A histidine, flanked by two leucines, sits in a loop at a binding site otherwise built mostly from helices. It belongs to our target, a MarR family winged helix-turn-helix transcriptional regulator from Thermodesulfobacteriota.

Target: MLNNTLAARLKASGIDMTSEQWGAIIILLNEGAMSQGHLGERLHLEKSSVSRLTNGLEKRGWIERTKDSKDSRQRLVEPTPKALETAEQCAIIARSIHEEAQLGMNESEMIASRSLLTKIIKNLEGASK

Starting design, an 81-residue minibinder: SPNFTPRDRAIVLDGLRWYADEPVGPQMIAFYVRNGSPGVGRLFLAAFEEFERLAREAGHPKVAEMARRQAREIRRLLAEQ

Here is the predicted structure of the unmutated complex.
């Protein structure tokens, strides 16, 4: 199973991060520091759920809270040096799983895959009107 | 088109964009399915079933098989709920 495979490979590499925690870390590594409220929006989580998630991440040393230089009443969450140091291992493992899932596709097949997926995305965007 | 909520659609669009753009796409989809309403999982499933269908029609069996496996994982996640 693709999602369980990532968690299992991370654990085997000494990285103790649940699938739920990994989702939050993926967003923060890709998009940078943000408010807890914004992270909740990006993860599509209710306030209480994102609060529990970020508290757990902080207690395990994956994120830290800093003041927003543009709004001192607002706190930002961001990856800790611990999370940044493991990011290379996480990226390697995720890429390996991704390559396995592609089943040896050649360039033409990868282009076709992207084209069809883009069509599906556009159809869903249009249906929102 | 299937009738679904704007919230479910927004979540699925985010997951499909992750899948298109990043190796961690399947993991983000799993996160969204686990943490969203059952409608989120059902819409993801419909999207990947359509992806498989289109890929087979276009003569791309490896793409179709990849889409089928992702749909199977989404079904498994829904069954866990």
């Amino acid at each position: 199973m693709l999602n369980n495979t990532l968690a299992a490979r991370l654990k085997a590499s000494g990285i103790d991060m649940t699938s739920e925690q990994w989702g939050a870390i993926i967003i923060l590594l890709n998009e940078g520091a943000m408010s807890q409220g914004h992270l909740g929006e990006r993860l599509h989580l209710e306030k209480s759920s994102v609060s529990r998630l970020t508290n757990g991440l902080e207690k395990r040393g994956w994120i830290e809270r800093t003041k927003d230089s543009k709004d001192s009443r607002q706190r930002l969450v961001e990856p800790t040096p611990k999370a940044l140091e493991t990011a290379e291992q996480c990226a390697i493992i995720a890429r390996s799983i991704h390559e396995e899932a592609q089943l040896g596709m050649n360039e033409s097949e990868m282009i076709a895959s992207r084209s069809l997926l883009t069509k599906i995305i556009k159809n869903l965007e249009g249906a929102s009107k | 088109s299937p009738n679904f909520t704007p919230r479910d659609r927004a979540i699925v669009l985010d997951g499909l964009r992750w899948y298109a753009d990043e190796p961690v796409g399947p993991q983000m989809i799993a996160f969204y399915v686990r943490n969203g309403s059952p409608g989120v999982g059902r819409l993801f499933l419909a999207a990947f079933e359509e992806f498989e269908r289109l890929a087979r029609e276009a003569g791309h069996p490896k793409v179709a098989e990849m889409a089928r496996r992702q749909a199977r994982e989404i079904r498994r996640l829904l069954a866990e709920q």

Every structure and binding effect here is computed rather than measured, however plausible it looks.

The binder has four helices. Its first lies against the target's His44 and the helix carrying Leu117, Ile121 and Leu124, while its second meets the region around Glu20. The third and fourth cover the target from Gln102 to Leu124. Mutations always refer to the binder, and each variant is compared with the parent sequence, meaning the best design so far.

## Variant 1

Problem: What is the expected effect of D14Q/A55L/E65Y on binding?

Solution: Binding is likely impaired. The binder's Asp14 forms a salt bridge with the target's Arg42 and a hydrogen bond with His44, whereas neutral Gln14 merely rests against His44. Leu55 reaches the target's Ser113 and Leu116, but Tyr65 gives up the glutamate's contact with Leu103. The lost polar pairings may outweigh the added packing.

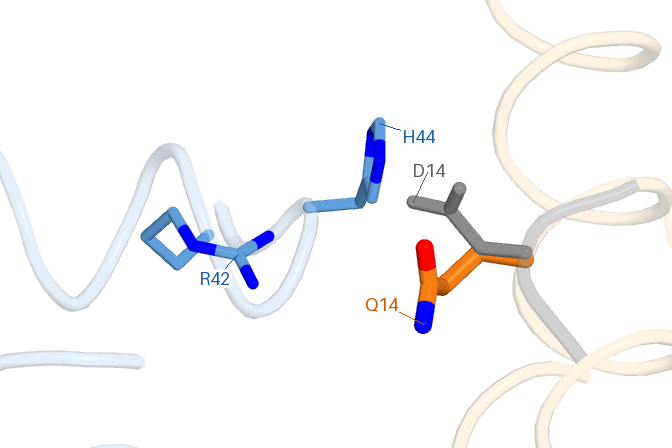
D14Q beside Arg42 and His44, with the old side chain in gray, the new one in orange and the target's residues in blue. The close-ups each come from a single predicted structure, whose polar contacts are dashed; only those that persist from model to model count as bonds in the text.

## Variant 2

Problem: Does R17F/E73A strengthen or weaken the complex?

Solution: It is predicted to do neither. Binder position 17 trades a salt bridge with the target's Glu125 for aromatic packing on Ile121, plausibly an even exchange. Ala73 drops the glutamate's contact with the target's Met1. The parent sequence stays.

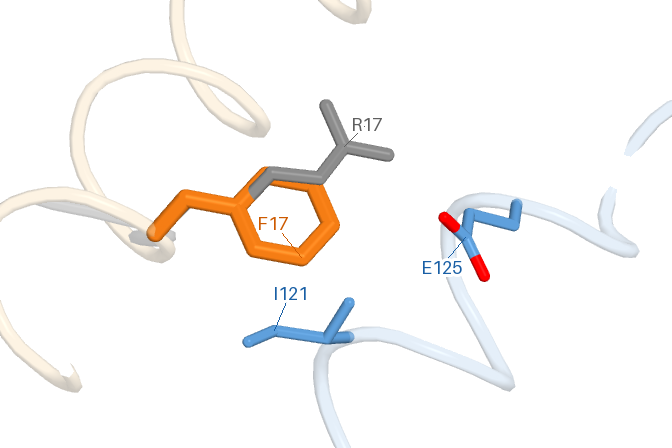
R17F with the target's Ile121 and Glu125.

## Variant 3

Problem: How would you characterise binding after D21Q/F51E?

Solution: Modelled binding is about unchanged, so neither mutation is kept. Gln21 loses the aspartate's salt bridge to the target's Arg114. The binder's Phe51 covers the target's Ser113, Leu116, Leu117 and Ile120; Glu51 still lies against both leucines and hydrogen-bonds to Ser113. That bond may help offset the missing ring.

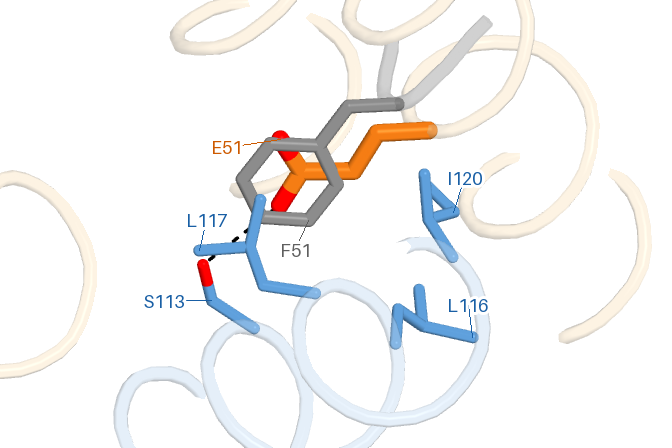
F51E with the target's Ser113, Leu116, Leu117 and Ile120.

## Variant 4

Problem: How is A47Y/M66K/R69S expected to compare with the parent sequence?

Solution: Binding is likely much impaired, although Tyr47 reaches the target's Ile120 and Leu124. On the binder's fourth helix, Met66 nestles against the target's Gln102 and Met105, which Lys66 only grazes. Ser69 loses the arginine's contact with Leu103. A charged lysine may suit this partly greasy patch poorly, but its effect is not isolated.

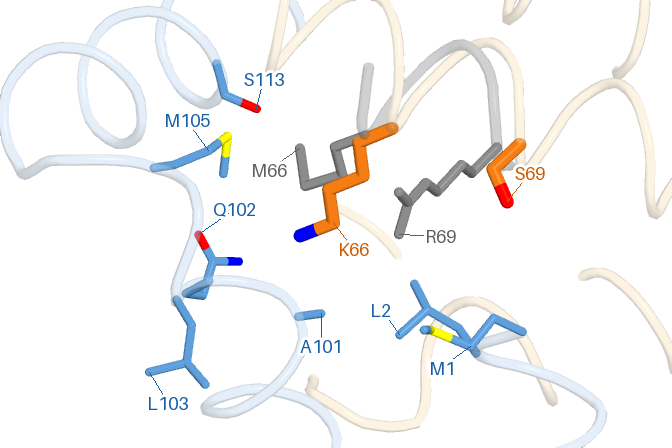
M66K and R69S near the target's Gln102, Leu103 and Met105.

## Variant 5

Problem: Does R9Y/A30M tighten or loosen the complex?

Solution: It is predicted to tighten it, and this variant becomes the parent sequence. The binder's Arg9 lies against the target's Leu124 and Ser128, while Tyr9 settles on Ala127 and Ser128. A flat ring may cover these small side chains well. Met30 touches the target's Asn3, as alanine does, and the binder's Trp18 and Pro23 gain contacts with Gly23 and Ala94, respectively. Either mutation could contribute.

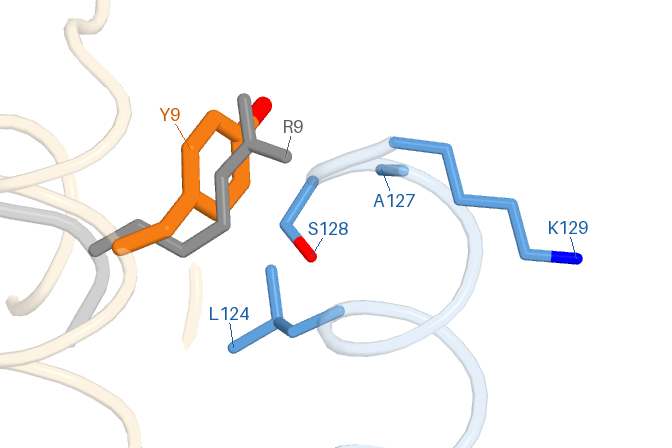
R9Y with the target's Leu124, Ala127 and Ser128.

## Variant 6

Problem: What becomes of binding with R34L/M66H/E73Y?

Solution: It is predicted to fall sharply. His66 keeps the methionine's contact with the target's Met105 but loses Gln102, perhaps because a rigid ring adapts less readily. Position 34 hardly reaches the target as either arginine or leucine, and position 73 shifts from the target's Leu2 to Asn3. These small changes do not fully explain the drop.

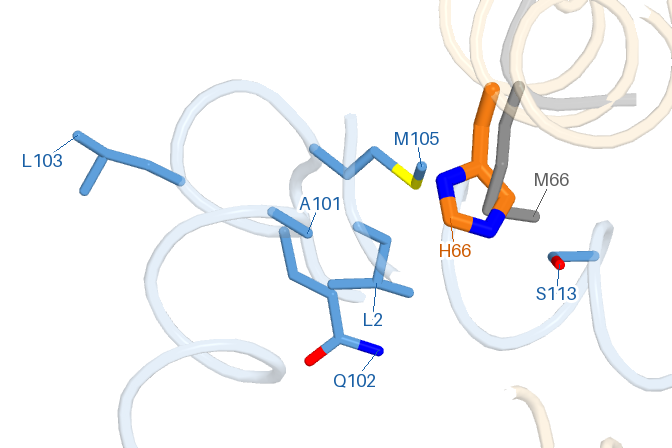
M66H near the target's Gln102 and Met105.

## Variant 7

Problem: What binding outcome should we expect from V24D/F31H?

Solution: Binding is likely far weaker. The binder's Val24 sits against the target's Leu6 and Trp22; Asp24 lies against Trp22 and Ile26, placing a charge in hydrophobic company. His31 keeps the phenylalanine's contact with the target's Glu20, loses Leu45 and hydrogen-bonds to the backbone of the target's Leu43. The cost of shielding aspartate from water is a plausible cause.

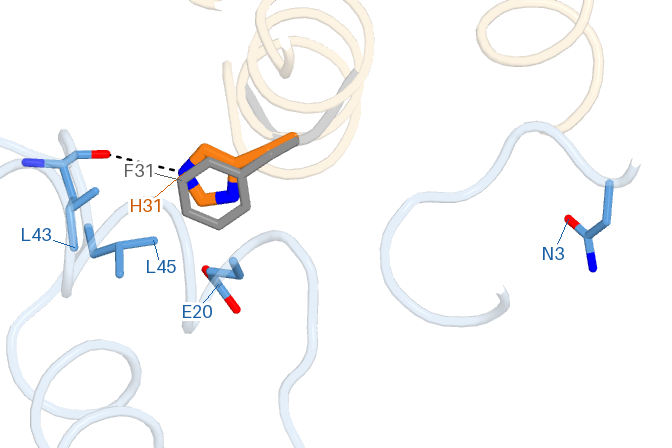
F31H with the target's Glu20, Leu43 and Leu45.

## Variant 8

Problem: Does L16I/F31E/E50S strengthen or weaken the complex?

Solution: The model says it strengthens it, and all three mutations enter the parent sequence. Ile16 keeps the leucine's contact with the target's Ile121, and Ser50 gives up only a faint brush with Ile120. Glu31 loses the phenylalanine's contact with the target's Leu45 and sits close to Glu20, where like charges would normally repel.

The explanation may lie elsewhere: the binder's Asn35 gains a hydrogen bond to the target's Glu20, and Tyr9 now reaches Leu124. No single mutation can take the credit.

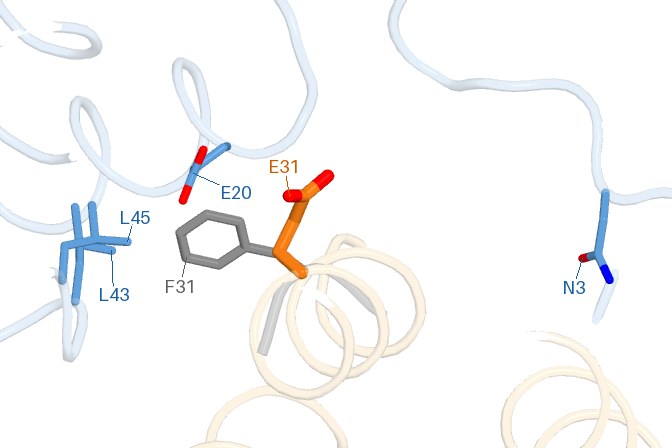
F31E with the target's Glu20, Leu43 and Leu45.

## Variant 9

Problem: How would you characterise binding after D8E/Y9R/F51L?

Solution: Modelled binding is heavily impaired. Position 8 has no lasting contact either way. The binder's Tyr9 covers the target's Leu124, Ala127 and Ser128, while Arg9 only skims the helix, and the salt bridge from the binder's Arg17 to Glu125 disappears. Leu51 keeps the target's Leu116 and Leu117 but loses Ser113 and Ile120. Since variant 3 tolerates losing Phe51, the tyrosine may matter more, though leucine also lacks glutamate's hydrogen bond.

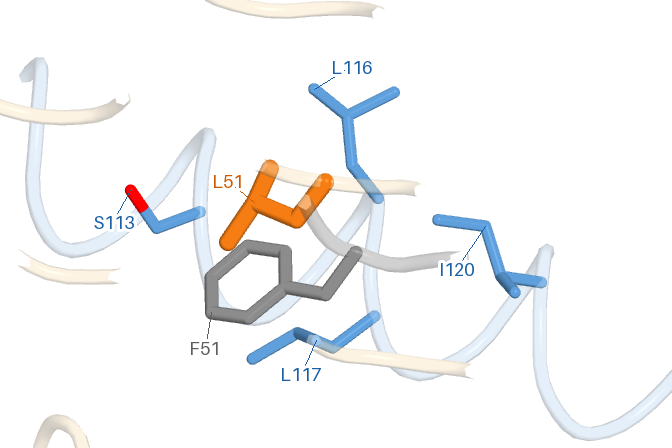
F51L with the target's Ser113, Leu116, Leu117 and Ile120.

## Variant 10

Problem: How is R17G/V24F expected to compare with the parent sequence?

Solution: Binding is likely much worse. Gly17 gives up both of the arginine's target partners, Ile121 and Glu125. Unlike the phenylalanine in variant 2, it offers no packing in return, and glycine tends to destabilise helices. Phe24 keeps the valine's contact with the target's Trp22 and adds Leu6, though its bulk could carry a cost too.

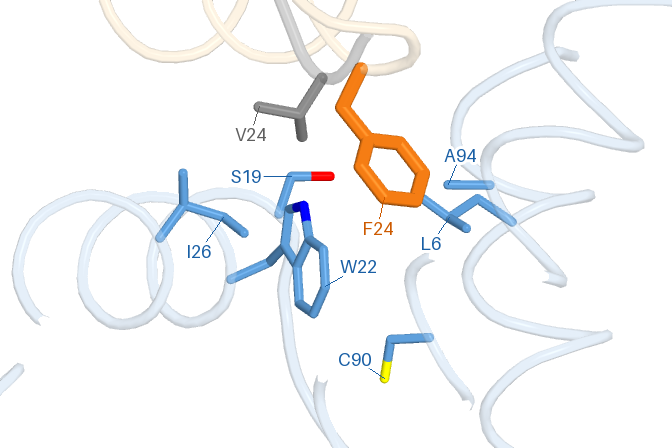
V24F near the target's Leu6 and Trp22.

## Variant 11

Problem: Does V12Q/E73Q help or hurt the complex?

Solution: It is predicted to hurt badly, and no reliable bound arrangement emerges. In the parent sequence, the binder's Val12 just brushes the target's Leu124, and Glu73 has no stable partner, so contacts explain little. Position 73 accepts alanine in variant 2, which casts some suspicion on polar Gln12, perhaps through the binder's own fold.

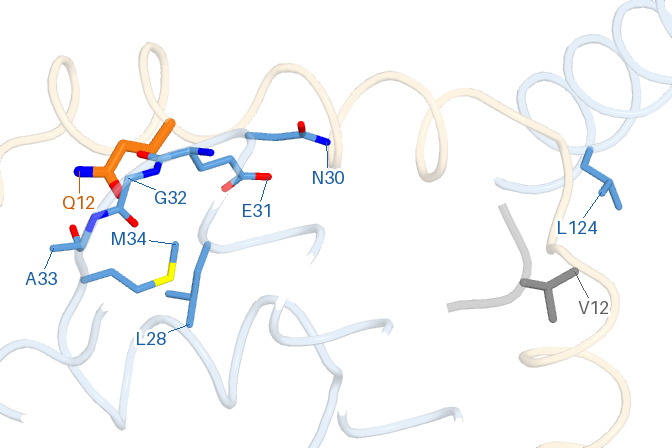
V12Q laid onto the parent sequence's pose, with target residues including Leu124.

## Variant 12

Problem: What becomes of binding with Y19I/P23L/Y32Q?

Solution: It is predicted to decline steeply. Ile19 scarcely reaches the target's Leu117, where the tyrosine rests, and Gln32 loses its tyrosine's contacts with the target's Leu43 and His44. The binder's loop residue Pro23 fits against the target's Ala94, Arg95 and His98; Leu23 instead meets Ile26 and forms a backbone hydrogen bond with Trp22. Lost aromatic surface and a looser loop could both contribute.

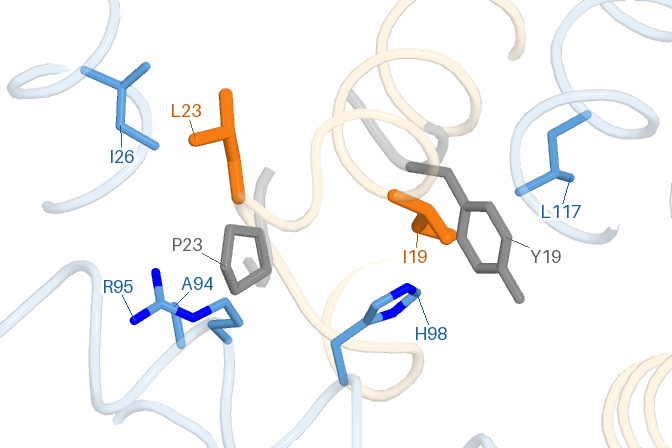
P23L and Y19I with the target's Ile26, Ala94, Arg95, His98 and Leu117.

## Variant 13

Problem: What binding outcome should we expect from Q27M/V63I?

Solution: Binding is likely far weaker. The binder's Gln27 touches the target's Ser19, while Met27 turns to Leu6 and Trp22. Ile63 keeps the valine's contacts with the target's Met105 and Ser113, exchanging Glu109 for Ala112 and Leu116. The new contacts look reasonable, but the binder's Trp18 and Phe51 lose touch with Gly23 and Ser113, respectively, hinting at a disturbed fit.

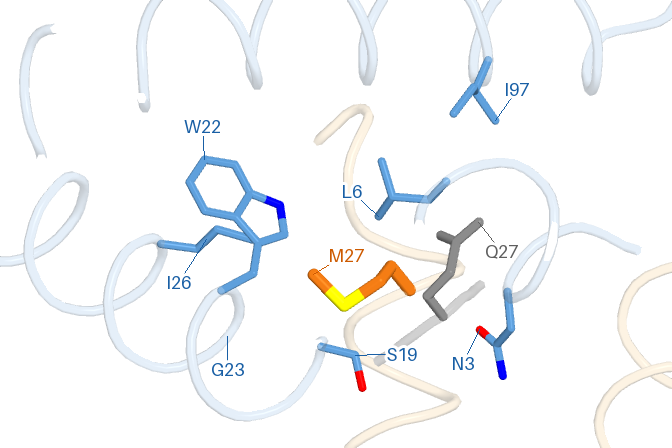
Q27M near the target's Leu6, Ser19 and Trp22.

## Variant 14

Problem: Does M28L/E31M/K62Y strengthen or weaken the complex?

Solution: It is predicted to weaken it greatly. Met31 removes the like-charge pairing with the target's Glu20 and adds contacts with Gly23 and Leu43. However, Leu28 only grazes Gly23, where the methionine rests, and the binder's Trp18 loses the target's Gly23 and Ile27. Tyr62 lies against the target's Gly104, Met105 and Glu109 but lacks the lysine's hydrogen bond to the Gly104 backbone. These losses may outweigh any electrostatic relief.

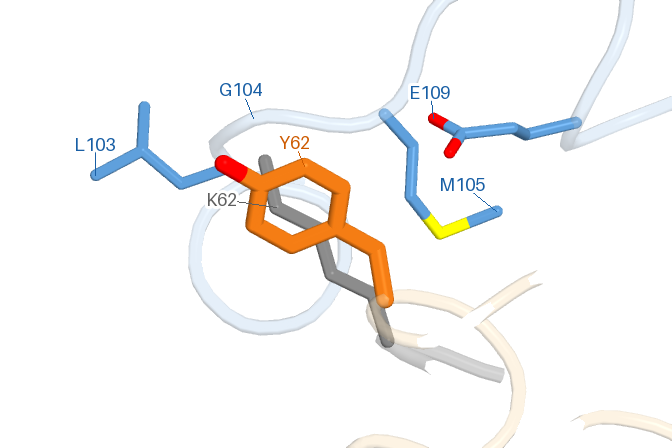
K62Y with the target's Gly104, Met105 and Glu109.

## Variant 15

Problem: How would you characterise binding after A20G/L43D?

Solution: Modelled binding is severely impaired, with no dependable placement of the binder. Its Ala20 makes only glancing contact with the target's Arg114 and Leu117, as its Leu43 does with Leu124. Both residues sit in helices, so glycine's flexibility or aspartate's charge may undermine the fold itself.

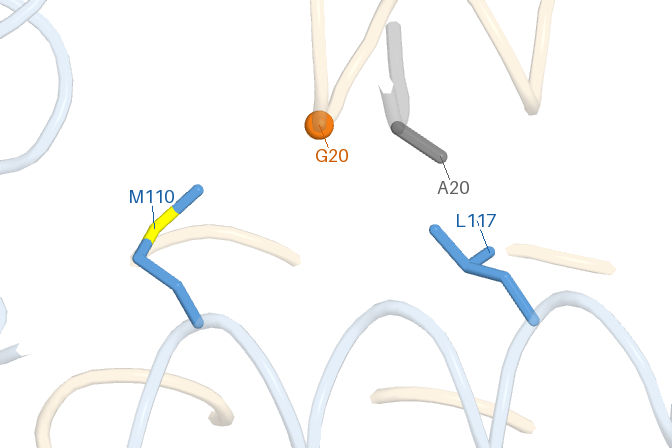
A20G near the target's Met110 and Leu117.

## Variant 16

Problem: How is S50L/M66Y expected to compare with the parent sequence?

Solution: Binding is likely much impaired. Leu50 reaches the target's Ile120, which the serine does not, and Tyr66 adds the target's Ala101 to the methionine's partners, Gln102 and Met105. The contacts do not explain the result. Still, lysine, histidine and tyrosine at binder position 66 all appear in much poorer variants, suggesting a preference for flexible, uncharged methionine.

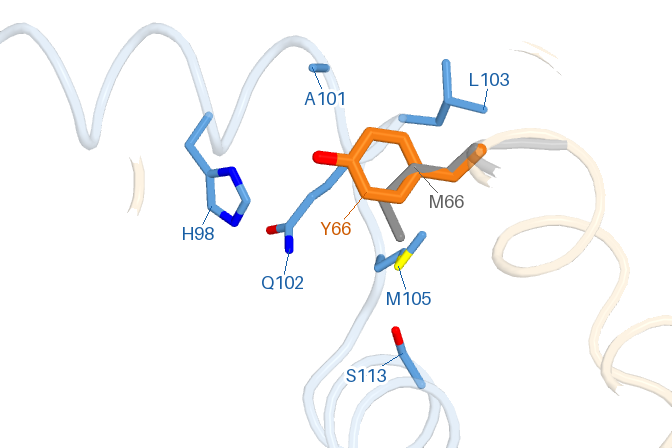
M66Y with the target's Ala101, Gln102 and Met105.

## What this target wants

The best design is variant 8, which carries R9Y/L16I/A30M/F31E/E50S and is predicted to bind far better than the start, with a confidently modelled interface.

Final design: SPNFTPRDYAIVLDGIRWYADEPVGPQMIMEYVRNGSPGVGRLFLAAFESFERLAREAGHPKVAEMARRQAREIRRLLAEQ

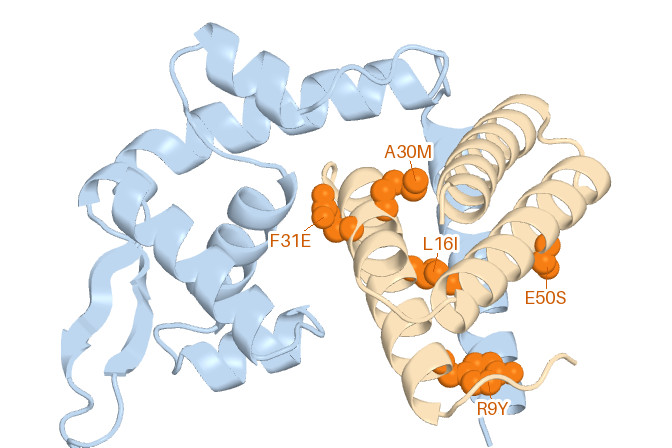
The final complex, with the target in pale blue, the binder in pale orange and the side chains that differ from the start as orange spheres.

Since every variant combines mutations, preferences at single positions remain inferences. On the binder's first helix, the predictions favor Tyr9 over the target's Leu124, Ala127 and Ser128, with hydrophobic Leu13 and Ile16 against Ile121. They favor Asp14 hydrogen-bonding to the target's His44, Trp18 across Gly23, Ile26 and Ile27, and Tyr19 on Leu117. Position 17 appears to need a substantial side chain, either arginine or phenylalanine.

In the binder's loop and second helix, they favor Pro23 by the target's His98, small, nonpolar Val24 on Trp22, Met28 on Gly23 and aromatic Tyr32 beside His44. The binder's Asn35 hydrogen-bonds to the target's Glu20, and Glu31 is tolerated nearby. Further along, Phe51 covers the target's Leu116, Leu117 and Ile120, though glutamate is also accepted there. Lys62 bonds to the target's Gly104 backbone, while compact Val63 and flexible Met66 meet Met105.

The predictions argue against glycine in the first helix, polar replacements for the binder's Val12, Val24 and Leu43, and a charge or ring at position 66. Nor do they reward bulk for its own sake: several variants touch more of the target and are still expected to bind far less well.